Target, Legionella protein IcmL (DotI): MRSKITALLLFFFLSSTYADDTTTKVGNWAQQVLMDTLSASYRDTPADIEEVQKNFLPEAWGPMHLFFLDKRVQINEEKLTLHPQIRTTPAVIESNNCSVSPCWQVKQSFNIPELSLTIDFTLQIVPASVVKKATSPFLIQSLSIVMHND

Starting nanobody (VHH): EVQLVESGGGVVQPGGSLRLSCAASGFILRYNMASWVRQAPGKGPEWVSSILASGDFKLYADSVKGRFTISRDNSKNTLYLQMNSLRPEDTALYYCARDRLVITTNGGAIPGRHSSQGTLVTVSS

A model of the two together, with the target as the first chain:
């Protein structure tokens, strides 16, 4: 009875977290990167920006850069510190839309209350082995950003 | 209530010019990327131009570069599109958009659908 109860709890835990170990790692990594990147402040320094930018291949930074060029005026004038809220869990599938394999697509949505904004991300993610001196286990190869004003 | 109201459309000969206006209410245009989108009869929406909140960054579809100029007047909360050297293929319903703006790795904004009425531009002989 003790082993069956332990196995049931492990099985329930494993069933909720064991869908695909790599897929889960990619989703959790992407969520943390987006949370860190979206947690912008009027007090951000160039070093703060460089730290989040390391998670992106150079060609992938463009959409995020344009997003912040668009929002920086309000962030700075209203002296905002953003507190993004997770709307959805990461939806991760294997993808063949990258320049390398393996590749994953991650879709996830966030709210940014200070900007009255909802953001839907679609990311293409590759292993960090595509570069020689990566500081992360994965890299964002491309993304799209869909903004909805609340 | 957020509203976007377009005006300035009409019938013009090829090579002519029009200036479109989009009056915004219910939000601060200065804090938002704003876009012009057009939809020709029987076709899907086509992104035309965007202006970022900073105002110095303007983006254009290749089909309109050098002919169209996006601008805004923050004191009037109004977006503009100056259209010069108009061609028959510019014939479309033009509308401005704020919601469902799409930004991709390739740098261009890809507009979403919007509920405004738009203003019709017809370029014909």
């Amino acid at each position: 009875m003790r082993s069956k109860i332990t196995a049931l709890l492990l099985f329930f835990f494993l069933s909720s977290t064991y869908a695909d170990d790599t897929t889960t790692k990619v989703g959790n990594w992407a969520q943390q990167v987006l949370m860190d990147t979206l947690s912008a402040s009027y007090r951000d320094t160039p070093a703060d920006i460089e730290e989040v930018q390391k998670n992106f291949l150079p060609e992938a930074w463009g959409p995020m850069h344009l997003f912040f060029l668009d929002k920086r005026v309000q962030i700075n004038e209203e002296k905002l510190t953003l507190h993004p809220q997770i709307r959805t869990t990461p939806a991760v599938i294997e993808s063949n839309n990258c320049s390398v394999s393996p590749c994953w697509q991650v879709k996830q949505s966030f709210n940014i209350p200070e900007l009255s904004l909802t953001i839907d991300f679609t990311l293409q993610i590759v292993p960090a082995s595509v570069v020689k001196k990566a500081t992360s286990p994965f890299l964002i190869q491309s993304l799209s950003i869909v903004m909805h004003n609340d | 209530e957020v509203q976007l109201v377009e005006s300035g459309g009409g019938v013009v000969q090829p090579g002519g010019s029009l200036r479109l206006s989009c009056a915004a209410s219910g939000f601060i245009l200065r804090y938002n990327m704003a876009s012009w989108v057009r939809q020709a009869p029987g076709k899907g929406p086509e992104w035309v131009s965007s202006i970022l909140a900073s105002g110095d960054f303007k983006l254009y579809a290749d089909s309109v570069k050098g002919r169209f100029t996006i601008s805004r007047d923050n004191s009037k909360n109004t977006l503009y599109l100056q259209m010069n050297s108009l061609r028959p293929e510019d014939t479309a319903l033009y509308y401005c958009a704020r919601d469902r703006l799409v930004i991709t790795t390739n740098g261009g904004a890809i507009p979403g659908r919007h509920s405004s009425q738009g203003t019709l531009v017809t370029v014909s002989s």

The site on IcmL has two parts. A helical surface presents nonpolar Pro63, Leu66, Phe67, Leu69 and Val73 alongside Asp70, Gln74, Glu77 and Glu78, while a strand running from Leu143 to Asn149 offers backbone hydrogen bonds. The starting nanobody meets the helical surface mainly with its first two binding loops and lays its third along the strand. Numbering is sequential along each chain and follows no antibody convention.

All structures here are computer models, and every effect on binding is predicted from them rather than measured. Each mutant is compared with its parent, the best design up to that point.

The first mutant carries G108I, in the binder's third loop, where Gly108 has no consistent contact with the target. The substitution is predicted to strengthen binding, and the mutant becomes the parent. Ile108 rests against target Leu66, so the gain probably comes from covering nonpolar surface that glycine cannot reach. Elsewhere, binder Ala53 picks up target Val73, and binder Leu101 loses its packing against target Met147.

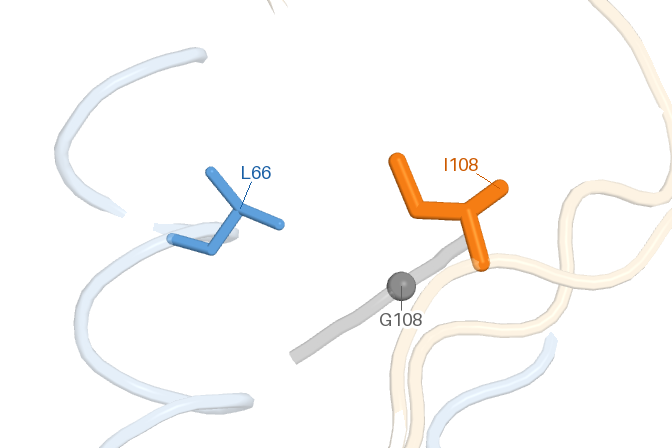
G108I beside target Leu66, with the old residue in gray, the new one in orange and the target in blue. Each close-up shows one of several predicted models, with close polar atoms joined by dashes; the text follows the consensus of the predictions, so the two can differ.

S54D and V102T are introduced together. Binder Ser54 only grazes target Val73, while binder Val102 lies against Val146 on the target strand. With both applied, binding is expected to be maintained, and the parent is unchanged. Asp54 brushes target Leu69 and Val73, and Thr102 keeps the Val146 contact. Threonine's valine-like shape may explain the tolerance, although opposing effects of the two substitutions cannot be excluded.

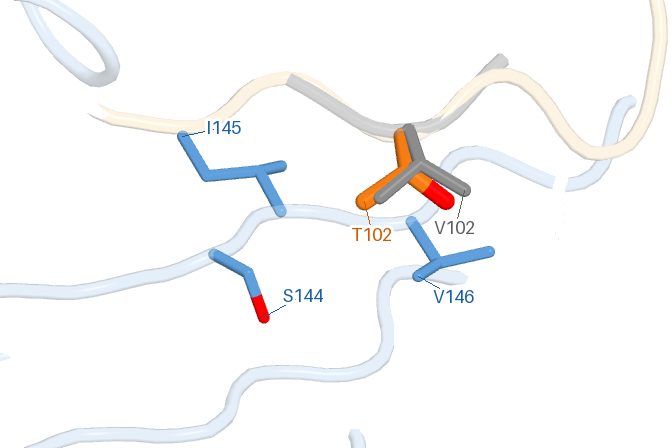
V102T with target Ser144, Ile145 and Val146.

F57V shortens binder Phe57, whose side chain sits against target Leu69. In the model, this mutant associates about as readily as the parent, which is retained. Val57 makes no lasting contact with the target, and binder Ile103 loses its contact with target Phe67. Both contacts therefore appear dispensable in this setting.

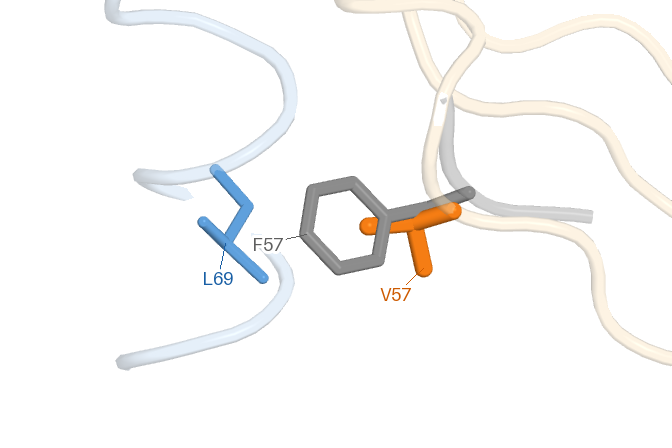
F57V with target Leu69.

Binder Leu101, replaced in L101V, pairs its backbone with that of target Met147. Predicted binding rises, and the substitution is carried forward. Val101 keeps the hydrogen bond and also packs against Met147, although binder Arg98 loses a hydrogen bond to target Asn149. Valine branches at its beta carbon and favors an extended backbone, which plausibly suits a residue paired with a strand.

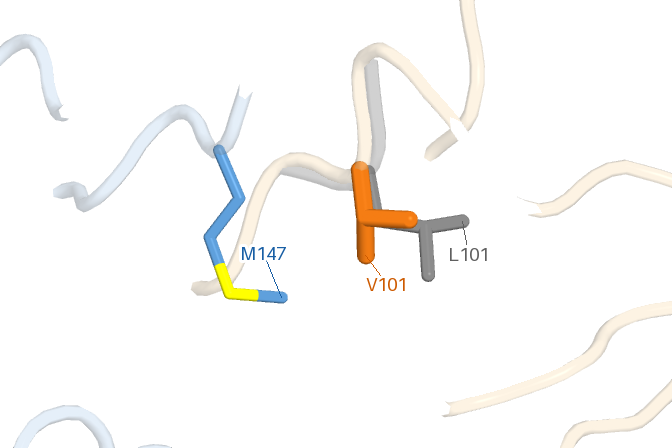
L101V with target Met147.

R100P alters the adjacent binder residue, Arg100, which shares a backbone hydrogen bond with target Met147 and leans on His148. The substitution weakens computed binding and is dropped. Pro100 only skims target Val146, Met147 and His148, and binder Arg98 loses its backbone hydrogen bond to Asn149. Proline has no amide hydrogen and restricts the backbone, so it probably disturbs the loop's fit along the strand.

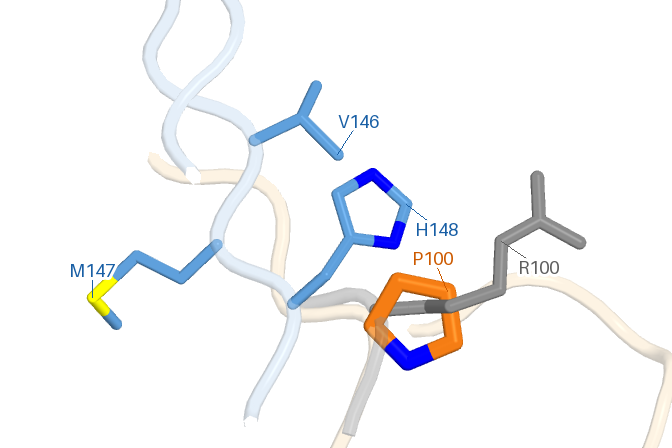
R100P with target Val146, Met147 and His148.

The next mutant combines R30H and R98K. Binder Arg30 forms a salt bridge with target Glu77, and binder Arg98 meets target Asn149 through packing and a backbone hydrogen bond. With this pair applied, predicted binding is greatly reduced, and the parent stands. His30 touches target Val73 and hydrogen-bonds to Glu77 without forming the salt bridge, while Lys98 keeps only the backbone bond. Nearby, binder Asp99 switches from its side chain to its backbone in bonding to Asn149, and the backbone bond between binder Arg100 and target Met147 disappears. Either substitution, or both, could account for the loss.

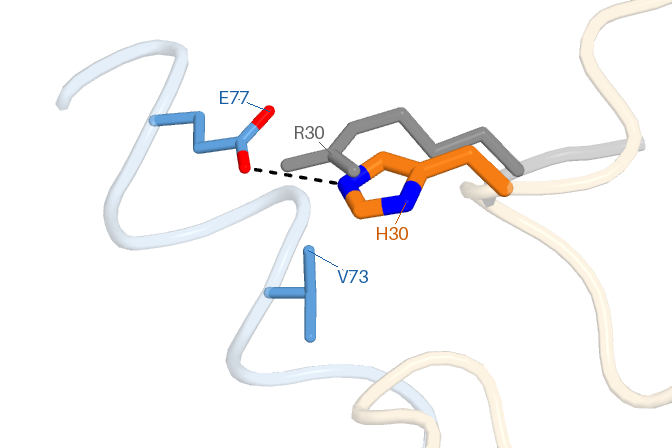
R30H with target Val73 and Glu77.

L52M changes binder Leu52, which nestles against Leu66, Leu69 and Asp70 on the target's helical surface. The mutant is modelled to associate less readily than the parent and is set aside. Met52 reaches the same residues, but the Asp99 switch and the loss of the Arg100 backbone bond recur in the binder's third loop. The local contacts do not explain the result, though flexible methionine may fit less snugly than leucine.

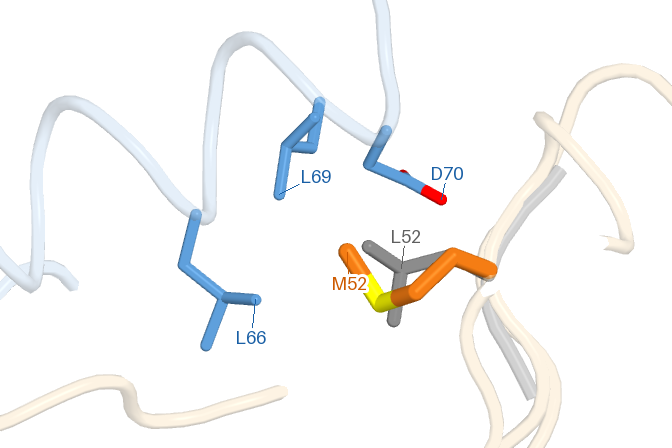
L52M with target Leu66, Leu69 and Asp70.

L52Y puts an aromatic ring in place of the same leucine, against target Leu66, Leu69 and Asp70. Binding drops, according to the model, so Leu52 stays. Tyr52 retains those partners, but binder Leu59 comes away from Leu66, and the third loop's hydrogen bonds shift as they do with methionine. New contacts of binder Tyr31 with target Glu77 and binder Arg100 with target Val146 do not compensate. Together, the two mutants suggest that this spot prefers leucine's compact, branched shape.

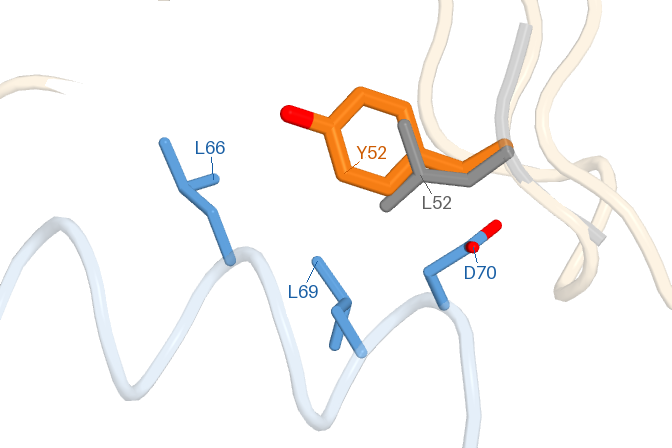
L52Y with target Leu66, Leu69 and Asp70.

R100F returns to binder Arg100, with its backbone bond to target Met147 and its contact with His148. The substitution is predicted to weaken binding and is not kept. Phe100 lies against target Val146 and His148 but lacks the Met147 bond. Binder Asp99 again switches to its backbone, and binder Thr104 parts from target Ser144. As with proline, a nonpolar ring here seems to seat the loop less well than the long, flexible arginine.

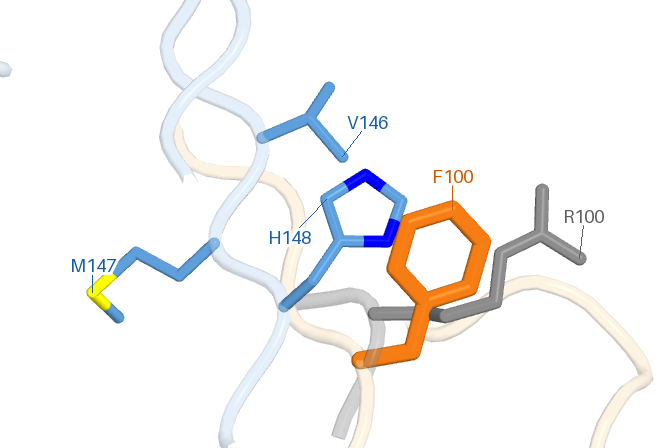
R100F with target Val146, Met147 and His148.

I108F enlarges binder Ile108, which covers target Leu66. With this substitution, binding is expected to be reduced, and isoleucine is retained. Phe108 still touches Leu66 and binder Phe57 joins it, but binder Leu52 and Leu59 both lose hold of that residue. The larger ring probably crowds the nonpolar cluster around Leu66.

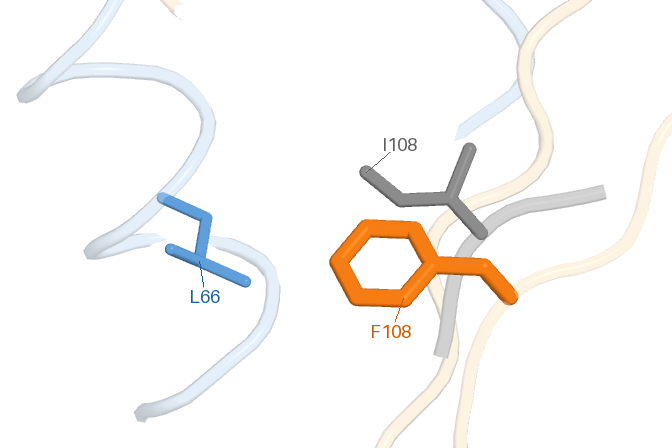
I108F with target Leu66.

I103A trims binder Ile103, which spans both parts of the site: its side chain meets target Pro63, Leu66 and Phe67, and its backbone pairs with Ile145. The mutant is predicted to associate far less readily than the parent and is discarded. Ala103 keeps the backbone bond and touches Pro63 and Ile145, but falls short of Leu66 and Phe67. Among other shifts, binder Met33 replaces Leu59 against target Leu66, and the third loop gains a backbone bond to target Leu143 while losing one to Met147. The likeliest cause is lost nonpolar burial between helix and strand.

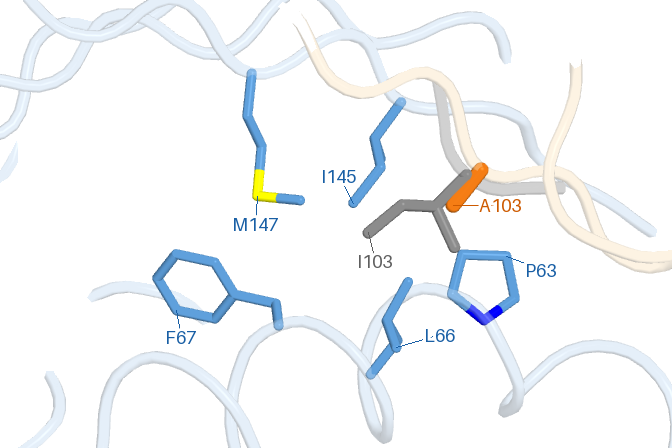
I103A with target Pro63, Leu66, Phe67, Ile145 and Met147.

M33K places a positive charge where binder Met33 rests against target Asp70. Computed binding drops sharply, and the parent is kept. The mutant cannot be placed reliably on the target, so its contacts are unknown. Lysine might seem a natural partner for aspartate, but a charge in a tightly packed position may cost more in lost hydration than it recovers.

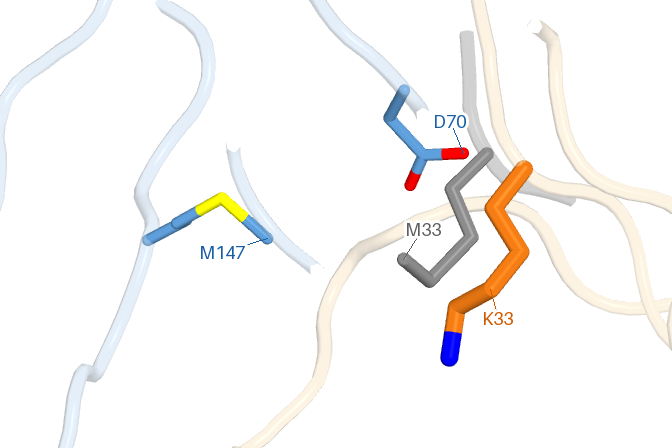
M33K with target Asp70 and Met147.

S54G removes the side chain of binder Ser54, which makes only glancing contact with target Val73. The substitution strengthens predicted binding and enters the parent. Gly54 remains at the fringe of Val73, while binder Tyr31 gains packing against target Glu77. Direct contact at position 54 does not explain the gain. Glycine may let the loop adopt a shape less accessible to serine or to the aspartate tried earlier.

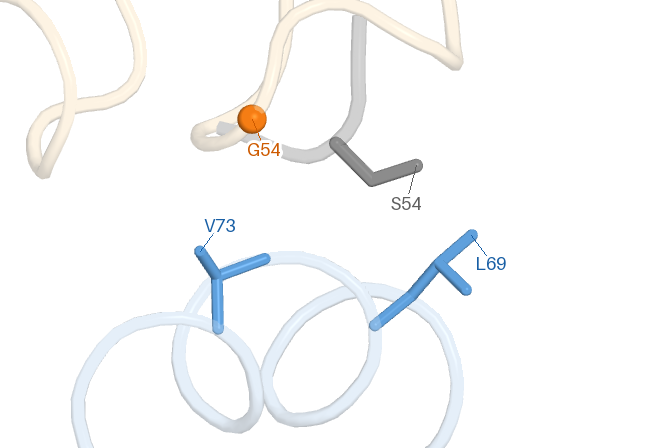
S54G with target Leu69 and Val73.

Y31S and R98S shorten two binder side chains at once. Tyr31 lies across target Val73, Gln74, Glu77 and Glu78 and hydrogen-bonds to Glu77, while Arg98 packs against and hydrogen-bonds to target Asn149. With both applied, modelled binding is greatly reduced, and neither is retained. Ser31 scarcely reaches Gln74, Ser98 keeps only its backbone bond, and binder Ala53 loses target Val73. Stripping contact from both parts of the site probably explains the loss, but the share due to each substitution is unresolved.

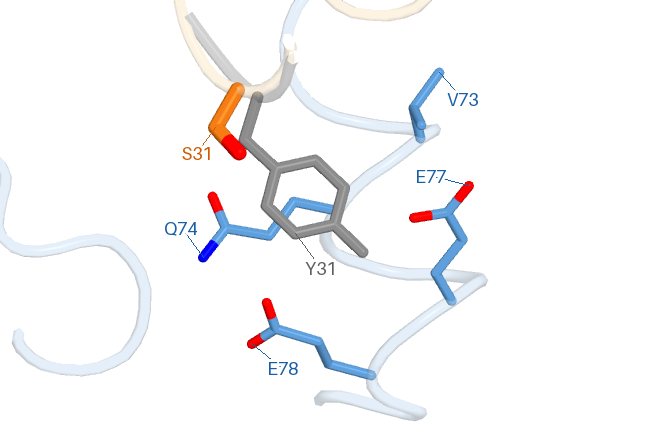
Y31S with target Val73, Gln74, Glu77 and Glu78.

V101I adds a carbon to binder Val101, which both packs against target Met147 and pairs with its backbone. The mutant is expected to associate about as readily as the parent, so valine stays. Ile101 preserves both interactions, consistent with the idea that beta branching matters more here than exact size.

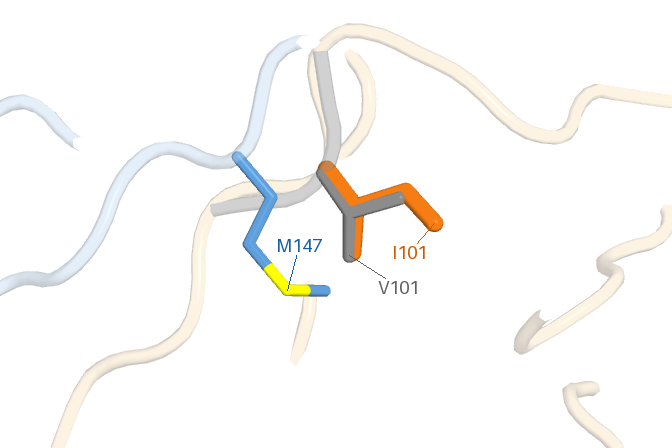
V101I with target Met147.

V101L restores the starting leucine in place of the same valine, opposite target Met147. Predicted binding drops steeply, and valine again stays. Leu101 only grazes target Ile145, Val146 and Met147, with neither the packing nor the backbone bond. Binder Tyr31 loses its packing against target Glu77, although binder Asp99 gains a hydrogen bond to Asn149. Since leucine and isoleucine are isomers, the series points to the position of the branch as the likely deciding feature.

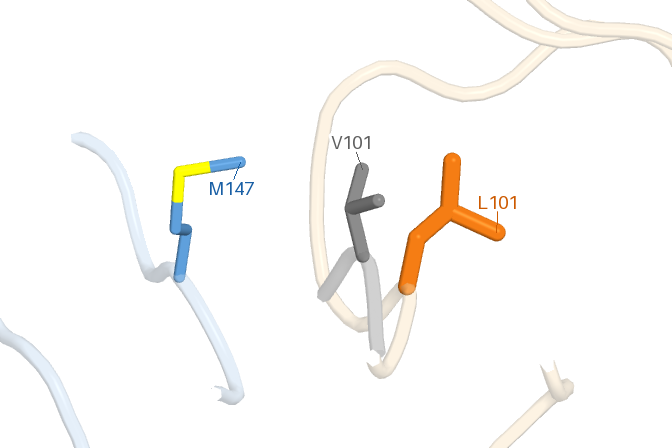
V101L with target Met147.

D99W replaces binder Asp99, whose side chain hydrogen-bonds to the backbone of target Asn149. The substitution is computed to weaken binding and is left out. Trp99 bonds to Asn149 through its own backbone, and its ring finds no steady packing partner. A small polar residue probably suits this position better than a bulky aromatic one.

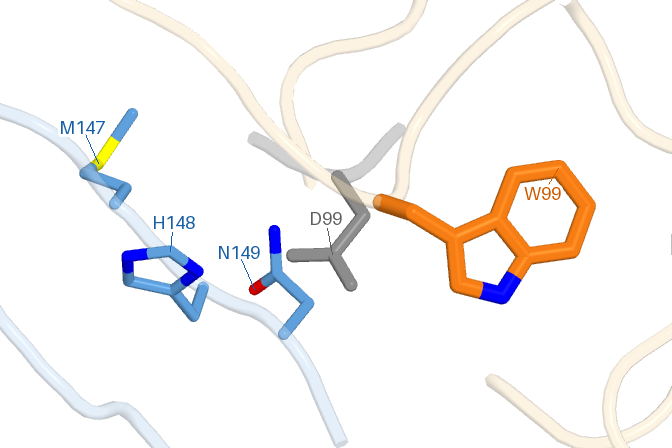
D99W with target Met147, His148 and Asn149.

I28N and N32Y both fall in the binder's first loop. Ile28 has no persistent contact with the target, and Asn32 lightly brushes target Asp70 and Asn149. With the pair applied, binding is predicted to be enhanced, and both are kept. Tyr32 packs against Asn149, while Asn28 stays out of contact. The tyrosine's longer reach is a plausible contributor, but neither substitution is tested alone, and Asn28 could act through the shape of the loop.

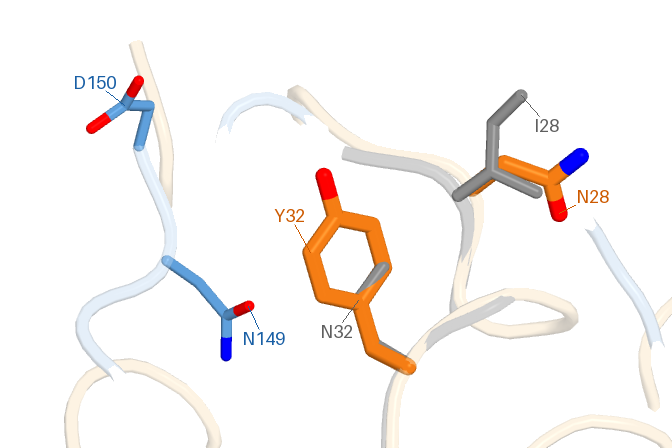
N32Y and I28N with target Asn149 and Asp150.

This last mutant is the best design overall, carrying I28N, N32Y, S54G, L101V and G108I. It is predicted to bind far better than the starting nanobody, and its interface is modelled with confidence.

Final nanobody: EVQLVESGGGVVQPGGSLRLSCAASGFNLRYYMASWVRQAPGKGPEWVSSILAGGDFKLYADSVKGRFTISRDNSKNTLYLQMNSLRPEDTALYYCARDRVVITTNGIAIPGRHSSQGTLVTVSS

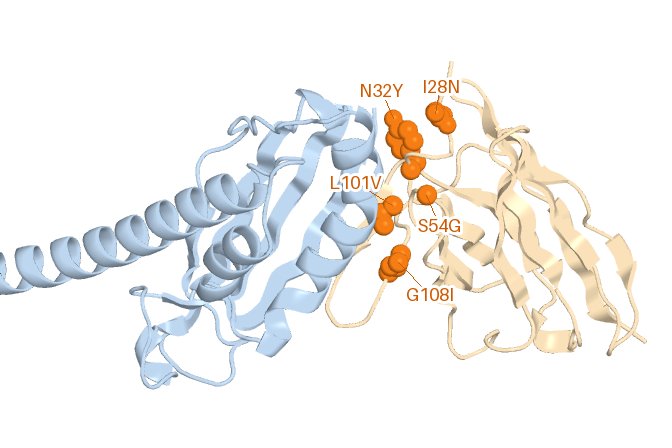
The final complex, with the target in pale blue, the binder in pale orange and side chains that differ from the start as orange spheres.

The predictions favor a binder that pairs with the IcmL strand while covering the nonpolar helical surface beside it. Binder position 103 links the two and calls for a substantial nonpolar side chain such as isoleucine. Position 101 prefers beta-branched valine or isoleucine opposite target Met147, and target Leu66 is best enclosed by the aliphatic set of binder Leu52, Leu59 and Ile108. Along the strand, binder Asp99 and Arg100 outperform their replacements, although the final model lacks the Asp99 side-chain bond and the Arg100 backbone bond, so neither bond appears essential.

Toward the acidic part of the helical surface, the models favor uncharged Met33 against target Asp70, with glycine at binder position 54. Evidence from paired substitutions also supports binder Arg30 and Tyr31 at target Glu77, and binder Tyr32 and Arg98 at target Asn149. Positions 57 and 102 appear more tolerant. The changes to avoid are lysine at 33, alanine at 103, leucine at 101, methionine or tyrosine at 52, proline at 100, and the large aromatic residues tried at 99, 100 and 108.